A binder for this site on the YafQ family toxin, from a type II toxin-antitoxin system, has to handle charged and nonpolar chemistry side by side. The surface is mostly helical, with glutamates set among leucines and isoleucines. Covering nonpolar side chains is generally favorable, but taking water away from a neighboring carboxylate is costly unless a polar partner replaces it.

Target sequence: MTYTVHTTSKFERDIKRCKKRHLDINLLLETVEILKNTGSLPSQYHPHKLSGKYAGLWECHIQGDWLLIWSQDDTELILLFTDIGTHSDLF

Starting nanobody (VHH) sequence: DVQLVESGGGLVQAGGSLRLSCAASGFTISEVSMYWGRQAPGKGREWVSGIYYSKGVAAYASSVKGRFTISRDNAKNTLYLQMNNLKPEDTALYYCAKGEIVDLTIRKYWGQGTQVTVSS

The predicted pose of the binder on its target:
């Protein structure tokens, strides 16, 4: 079972900013790879659903205070990555 | 030059165990993500397991979770797949792979494969 991965323009801008702030892109890509192939993450990533501004989306911890936010459709097997940043950046 | 040489395949009865090895040269396996995939007759190659450099995290396809364990020996630069409680549907050519970051994707470079055949 393999999910189709999409990104938003916001996410792509977020990545550029995070790279300049020393986000390890390998960590991000490994996280995306696990989600793409399994639809879930090991507990070390602390994946959970969000409320409020991002209600209905998922969040996980990539590295330190770096957060990844995405939507997941388990029927159509679609992942849409929308945001990446620190807690301060996103909330 | 990058080389991946799989070994340890063979014929085993259902319920049995095998350990596959993947000897790597031309790079250091602890510095990259490493993978196992398999291809059954008449099917495409499927992802089986990955071990990720960053957090040392392993992930598994649902069909093998709880039965297979990916690991590596950094001193020998060798990747392993311990396969327990084997089933006939695990019969396949098993490949290891090295990950490489290309733009915002992980590209996989595959070895030649080792055959695993599980008799009922």
């Amino acid at each position: 079972m393999t999910y189709t991965v999409h990104t938003t323009s916001k996410f792509e801008r977020d990545i550029k900013r995070c790279k300049k702030r020393h986000l390890d892109i390998n960590l991000l890509l490994e996280t995306v790879e696990i989600l793409k192939n399994t639809g879930s993450l090991p507990s070390q990533y602390h994946p959970h659903k969000l409320s409020g501004k991002y209600a209905g989306l998922w969040e996980c911890h990539i590295q330190g205070d770096w957060l990844l936010i995405w939507s997941q459709d388990d029927t159509e097997l679609i992942l849409l990555f929308t945001d990446i940043g620190t807690h301060s950046d996103l909330f | 030059d990058v080389q991946l040489v799989e070994s340890g395949g063979g014929l085993v009865q259902a319920g049995g165990s095998l350990r596959l090895s993947c000897a790597a040269s031309g790079f250091t396996i602890s510095e990259v993500s490493m993978y196992w995939g398999r291809q059954a007759p008449g099917k495409g190659r499927e992802w089986v397991s990955g071990i990720y450099y960053s957090k040392g995290v392993a992930a598994y396809a649902s069909s093998v979770k709880g039965r297979f364990t990916i690991s590596r020996d950094n001193a020998k630069n060798t990747l392993y797949l311990q396969m327990n409680n084997l089933k006939p549907e695990d019969t396949a050519l098993y490949y290891c792979a090295k990950g490489e970051i290309v733009d915002l994707t992980i590209r996989k470079y595959w070895g030649q494969g080792t055959q695993v055949t599980v008799s009922s």

All structures and effects described here come from computation rather than experiment. Numbering is sequential along each chain, not by an antibody scheme, and residues belong to the nanobody unless marked as the target's. Each mutant is compared with the parent, the best design so far.

In the starting model, CDR2 covers target Leu27, Glu30, Ile34 and Tyr45, while CDR3 meets target Leu29 and Glu33. CDR1 also touches both glutamates, and framework Trp47 rests on target Asn37 and Thr38.

## Mutant 1: positions 57 and 58

The CDR2 swaps p.Val57Asn and p.Ala58Trp are together predicted to be harmful. Val57 lies against target Pro42, Gln44 and Tyr45, and Asn57 exchanges that packing for a hydrogen bond to the tyrosine. Trp58, like the alanine, only grazes target Pro42. The polar contact may not repay the lost packing, although the tryptophan could also carry a cost. The starting design remains the parent.

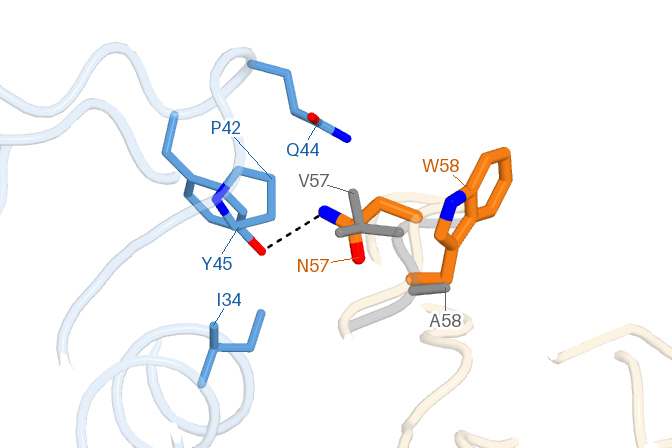
The swaps p.Val57Asn and p.Ala58Trp are shown with old side chains in gray, new ones in orange, and target Ile34, Pro42, Gln44 and Tyr45 in blue. These views use one predicted model apiece and draw its polar contacts as dashes; only those that persist from model to model count as bonds in the text.

## Mutant 2: positions 52 and 106

Combining p.Tyr52Phe in CDR2 with p.Ile106Asp in CDR3 is predicted to be harmful. Phe52 preserves the ring's contacts with target Glu30, Glu33 and Ile34. Asp106 forms a salt bridge with target Lys36 but gives up the isoleucine's packing against target Leu29 and Glu33, and Ile101 also leaves that leucine. Uncovering it is a plausible cost, which cannot be separated from removal of the tyrosine hydroxyl.

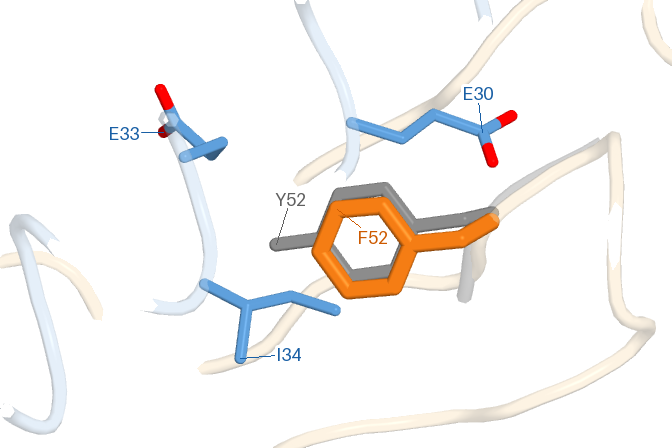
The swap p.Tyr52Phe is shown beside target Glu30, Glu33 and Ile34.

## Mutant 3: positions 101 and 105

The CDR3 pair p.Ile101Val and p.Thr105Glu is predicted to be helpful. Val101 keeps the isoleucine's contact with target Leu29 and adds target Asn26, while residue 105 only brushes the leucine before and after. The shorter side chain may fit the helix more closely, but neither swap is tested alone. Both are carried forward in the new parent.

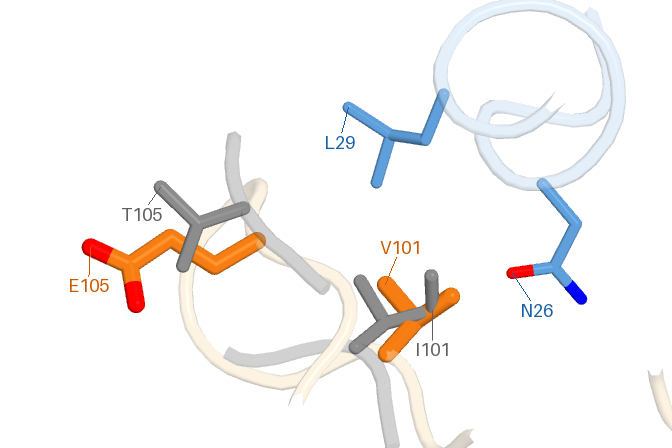
The swaps p.Ile101Val and p.Thr105Glu appear with target Asn26 and Leu29.

## Mutant 4: positions 101 and 106

Together, p.Val101Asn and p.Ile106Arg in CDR3 are predicted to be very harmful. Asn101 retains target Asn26 but loses target Leu29. Arg106 still touches that leucine and replaces packing against target Glu30 and Glu33 with a salt bridge to the latter. As in mutant 2, a new charge pair seems a poor substitute for aliphatic contact here.

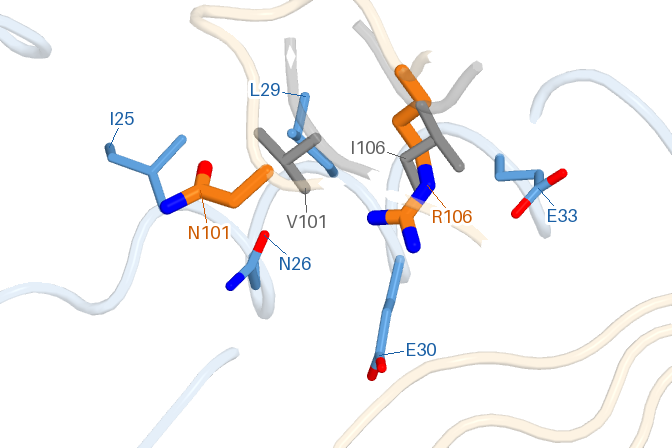
Target Ile25, Asn26, Leu29, Glu30 and Glu33 are drawn around p.Val101Asn and p.Ile106Arg.

## Mutant 5: position 108

On its own, p.Lys108Arg in CDR3 is predicted to be harmful. Either side chain forms a salt bridge with target Glu33. Elsewhere, Tyr53 loses its contacts with target Asn26 and Glu30, while Tyr52 gains packing against target Glu33 and Leu104 against target Ile15. Since the charge is unchanged, the broader guanidinium group may be shifting how the loops sit.

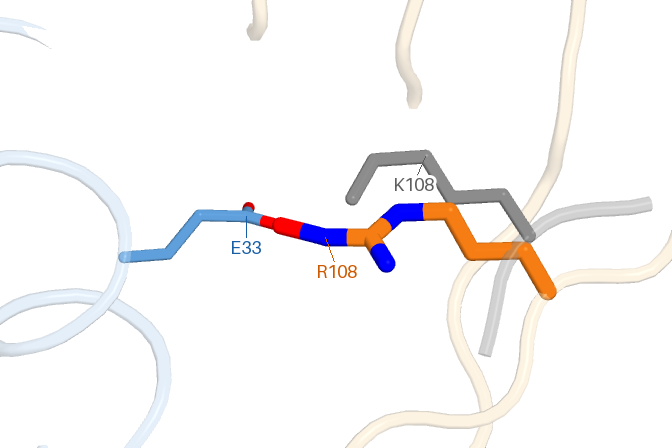
The swap p.Lys108Arg is shown with target Glu33.

## Mutant 6: positions 53 and 58

The CDR2 swaps p.Tyr53Arg and p.Ala58Thr are predicted to be harmless, with no clear gain. Tyr53 hydrogen-bonds to target Asp24 and Asn26 and lies against target Asn26 and Glu30. Arg53 instead pairs with the aspartate's charge and keeps the asparagine packing, while residue 58 stays marginal. Val57 gains target Tyr45, but Ser33 loses its hydrogen bond and Lys55 loses packing. These changes may offset one another, and the parent is retained.

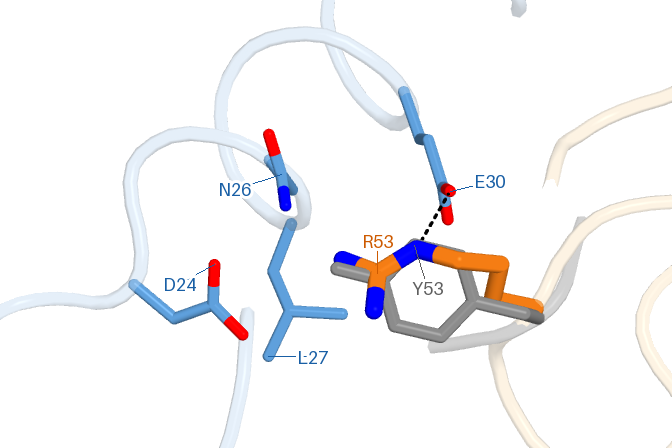
The swap p.Tyr53Arg appears among target Asp24, Asn26, Leu27 and Glu30.

## Mutant 7: position 53

The single CDR2 swap p.Tyr53Val is predicted to be helpful. Valine gives up the tyrosine's hydrogen bonds and packing and only skims target Glu30, so its own contacts do not explain the gain. However, Tyr52 now packs against target Glu33 and Lys55 against target Leu27, suggesting that a smaller residue lets its neighbors settle. Val53 joins the parent.

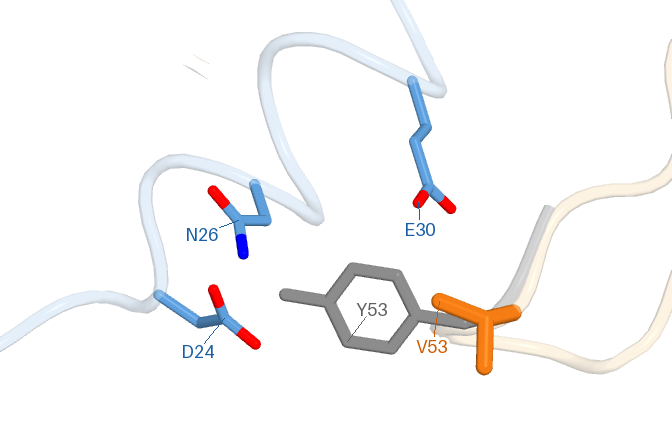
Target Asp24, Asn26 and Glu30 are shown near p.Tyr53Val.

## Mutant 8: positions 35 and 104

Pairing p.Tyr35Asp in CDR1 with p.Leu104Tyr in CDR3 is predicted to be harmful. Tyr35 touches and hydrogen-bonds to target Glu33, whereas Asp35 puts a negative charge beside it. Tyr104 reaches target Ile15, Lys19 and Ile25, where the leucine makes little contact, but Ser33 and Tyr52 lose their hydrogen bonds to the target glutamates. Repulsion between carboxylates probably outweighs any benefit of the added packing.

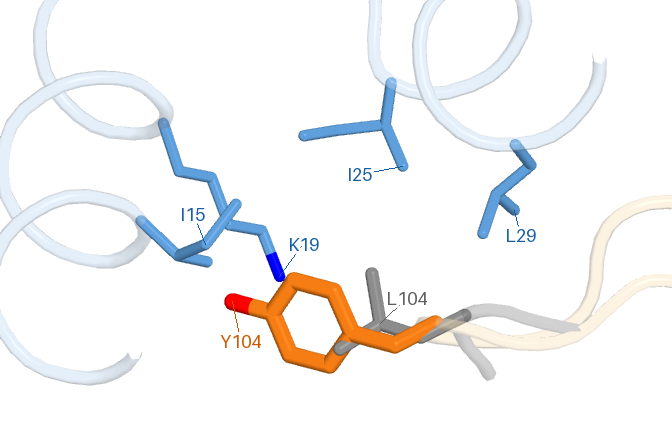
The swap p.Leu104Tyr is drawn with target Ile15, Lys19, Ile25 and Leu29.

## Mutant 9: positions 54 and 55

In CDR2, p.Ser54His with p.Lys55Leu is predicted to be neutral. His54 keeps the serine's hydrogen bonds to target Glu30, while its packing moves from target Leu27 to target Asn26 and Glu30. Leu55 loses the lysine's hold on target Ile62 but adds packing and a backbone hydrogen bond to target Glu30. These gains may balance the loss of hydrogen bonds from Tyr35 and Tyr52 to target Glu33. Neither swap is kept.

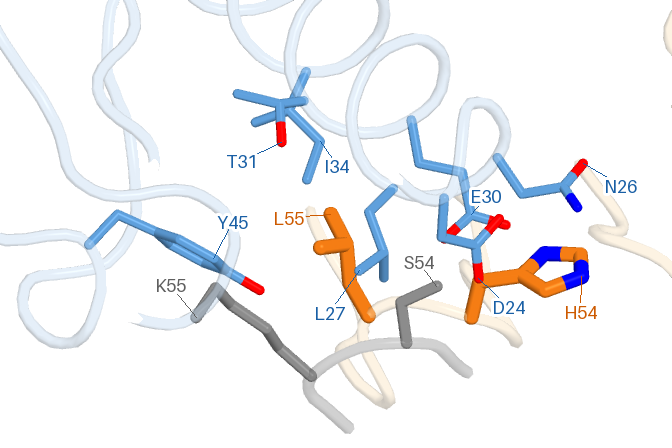
The swaps p.Ser54His and p.Lys55Leu appear with target residues including Asn26, Leu27, Glu30 and Tyr45.

## Mutant 10: positions 35 and 58

The combination of p.Tyr35Lys in CDR1 and p.Ala58Trp in CDR2 is predicted to be harmful. Lys35 stays against target Glu33 and turns the hydrogen bond into a salt bridge. Trp58 finds no stable contact, and Ile106 loses target Glu30. A complementary charge is not enough to improve this pair. Trp58 also occurs in mutant 1, but its effect is not isolated in either.

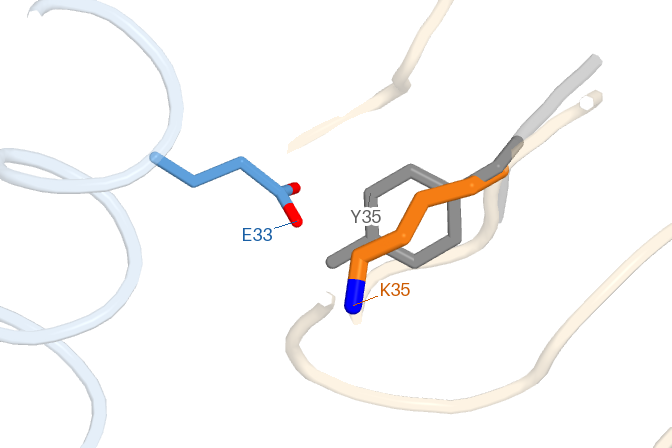
The swap p.Tyr35Lys is shown next to target Glu33.

## Mutant 11: positions 54 and 99

The swaps p.Ser54Thr in CDR2 and p.Gly99Ser in CDR3 are predicted to be strongly harmful. Thr54 reproduces the serine's contacts with target Leu27 and Glu30, and residue 99 has no consistent target contact in either form. Lys55 trades target Leu27 for target Gln44. The contacts do not explain so large an effect, although added bulk could strain either loop.

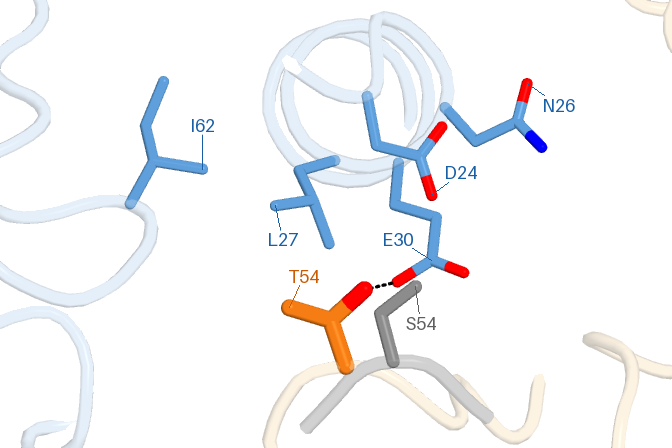
Target Asp24, Asn26, Leu27, Glu30 and Ile62 are drawn with p.Ser54Thr.

## Mutant 12: position 35

By itself, p.Tyr35His in CDR1 is predicted to be harmless. Histidine hardly reaches target Glu33, giving up the tyrosine's packing and hydrogen bond. Ser33 and Tyr52 also lose their hydrogen bonds to the target glutamates. These bonds therefore appear dispensable in this setting, but the swap offers no advantage and Tyr35 stays.

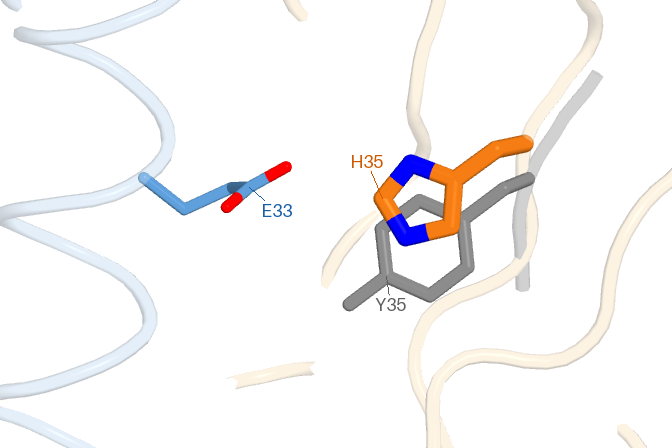
The swap p.Tyr35His appears beside target Glu33.

## Mutant 13: positions 52 and 108

Introducing p.Tyr52Asn in CDR2 with p.Lys108Arg in CDR3 is predicted to be very harmful. Asn52 keeps target Glu30 and hydrogen-bonds to target Tyr45, but loses the tyrosine's contacts with target Glu33 and Ile34. Arg108 holds the salt bridge while approaching the positive charge of target Lys36. The arginine is already unfavorable alone in mutant 5, and removing the ring probably adds to the cost.

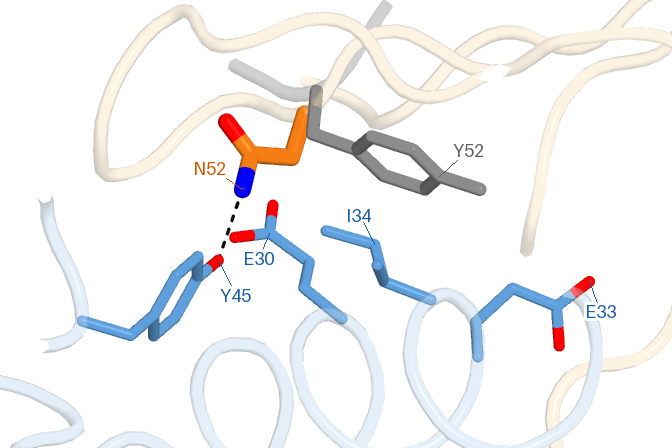
The swap p.Tyr52Asn is shown with target Glu30, Glu33, Ile34 and Tyr45.

## Mutant 14: positions 33 and 54

Together, p.Ser33Pro in CDR1 and p.Ser54Gly in CDR2 are predicted to be helpful. Each removes a side-chain hydrogen bond to target Glu30, although Gly54 keeps the backbone one. Residues 54 and 55 leave target Leu27, and Lys55 gains target Gln44. The gain is not evident from these contacts and may reflect loop shape, since proline restricts the backbone and glycine permits unusual turns. Both swaps pass into the parent.

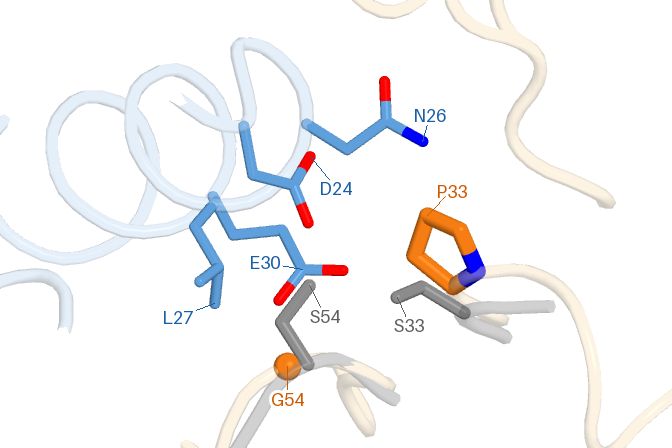
The swaps p.Ser33Pro and p.Ser54Gly are drawn with target Asp24, Asn26, Leu27 and Glu30.

## Mutant 15: positions 52 and 55

The CDR2 pair p.Tyr52Trp and p.Lys55Arg is predicted to be strongly harmful. Trp52 covers the same residues as tyrosine without the hydrogen bond to target Glu33. Arg55 bonds to the backbone of target Gln44, His61 and Ile62, but keeps only target Tyr45 as a packing partner. Val57, Val101 and Ile106 each give up some contact, so the larger side chains may disturb the wider fit.

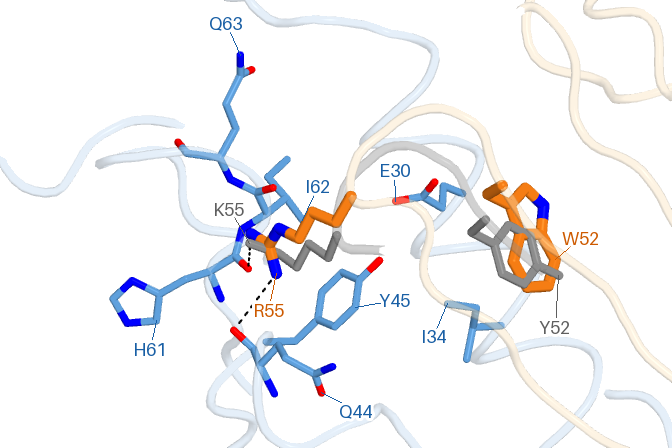
The swaps p.Tyr52Trp and p.Lys55Arg appear with target residues including Glu30, Ile34, Gln44, Tyr45, His61 and Ile62.

## Mutant 16: position 52

Alone, p.Tyr52His in CDR2 is predicted to be very harmful. Histidine still lies against target Glu30, Glu33 and Ile34. Residues 52 and 35 lose their hydrogen bonds to target Glu33, while Trp47 gains one. Mutants 9 and 12 tolerate the same losses, so the smaller, more polar ring may matter more than the missing bonds.

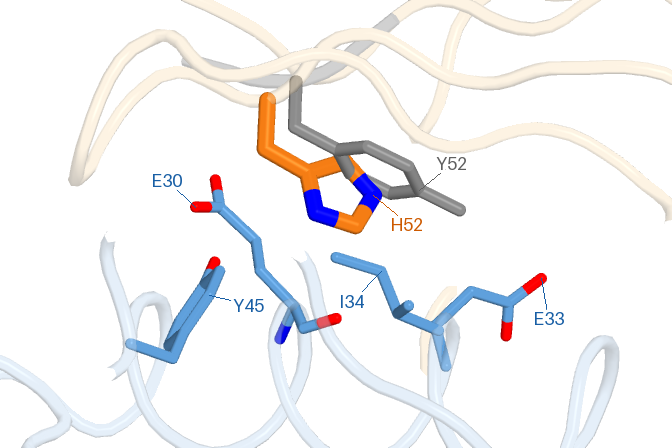
Target Glu30, Glu33, Ile34 and Tyr45 are shown around p.Tyr52His.

## Mutant 17: positions 53 and 59

The CDR2 swaps p.Val53Lys and p.Ala59Phe are predicted to be very harmful. In the parent, Val53 makes a backbone hydrogen bond to target Glu30 and Ala59 rests on target Ile34. The mutant cannot be placed reliably on the target, so its contacts are unknown. A long cation at position 53 is tolerated in mutant 6, making crowding by Phe59 a plausible but unproven cause.

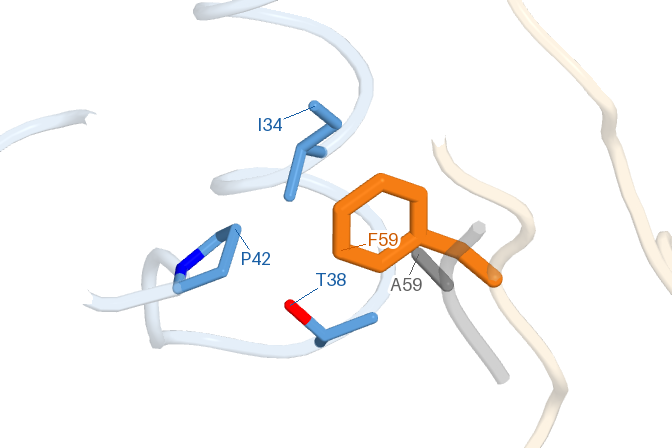
The swap p.Ala59Phe is drawn with target Ile34, Thr38 and Pro42.

## The best design

Mutant 14 is the best design overall, carrying p.Ser33Pro, p.Tyr53Val, p.Ser54Gly, p.Ile101Val and p.Thr105Glu. It is predicted to be far better than the starting nanobody, and its interface is modelled with confidence.

Final sequence: DVQLVESGGGLVQAGGSLRLSCAASGFTISEVPMYWGRQAPGKGREWVSGIYVGKGVAAYASSVKGRFTISRDNAKNTLYLQMNNLKPEDTALYYCAKGEVVDLEIRKYWGQGTQVTVSS

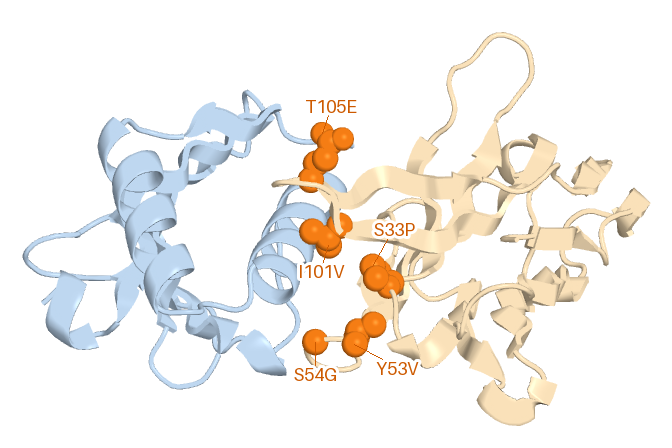
The final complex is shown with the target in pale blue, the binder in pale orange and the side chains that differ from the start as orange spheres.

## What the target wants from a binder

The predictions favor tyrosine at position 52, lying across target Glu30, Glu33 and Ile34. Every mutant that replaces it fares worse, although only histidine is tested alone. Target Glu33 is paired with Lys108, which is preferred over arginine, and with Tyr35, where histidine is also tolerated. At target Glu30, the favored arrangement uses backbone hydrogen bonds from compact Val53 and Gly54, with Pro33 nearby.

Around this center, the models favor modest aliphatic side chains: Val101 and Ile106 over target Leu29, Val57 on target Pro42, and Ala59 on target Ile34. Lys55 reaches target Gln44, Tyr45 and Ile62, while Trp47, which is never varied, covers target Asn37 and Thr38.

The predictions argue against an acid beside target Glu33, polar replacements at positions 57, 101 and 106, and large aromatics at positions 58 and 59, though these cautions rest on paired swaps. Overall, they favor preserving close packing over adding salt bridges or hydrogen bonds at its expense.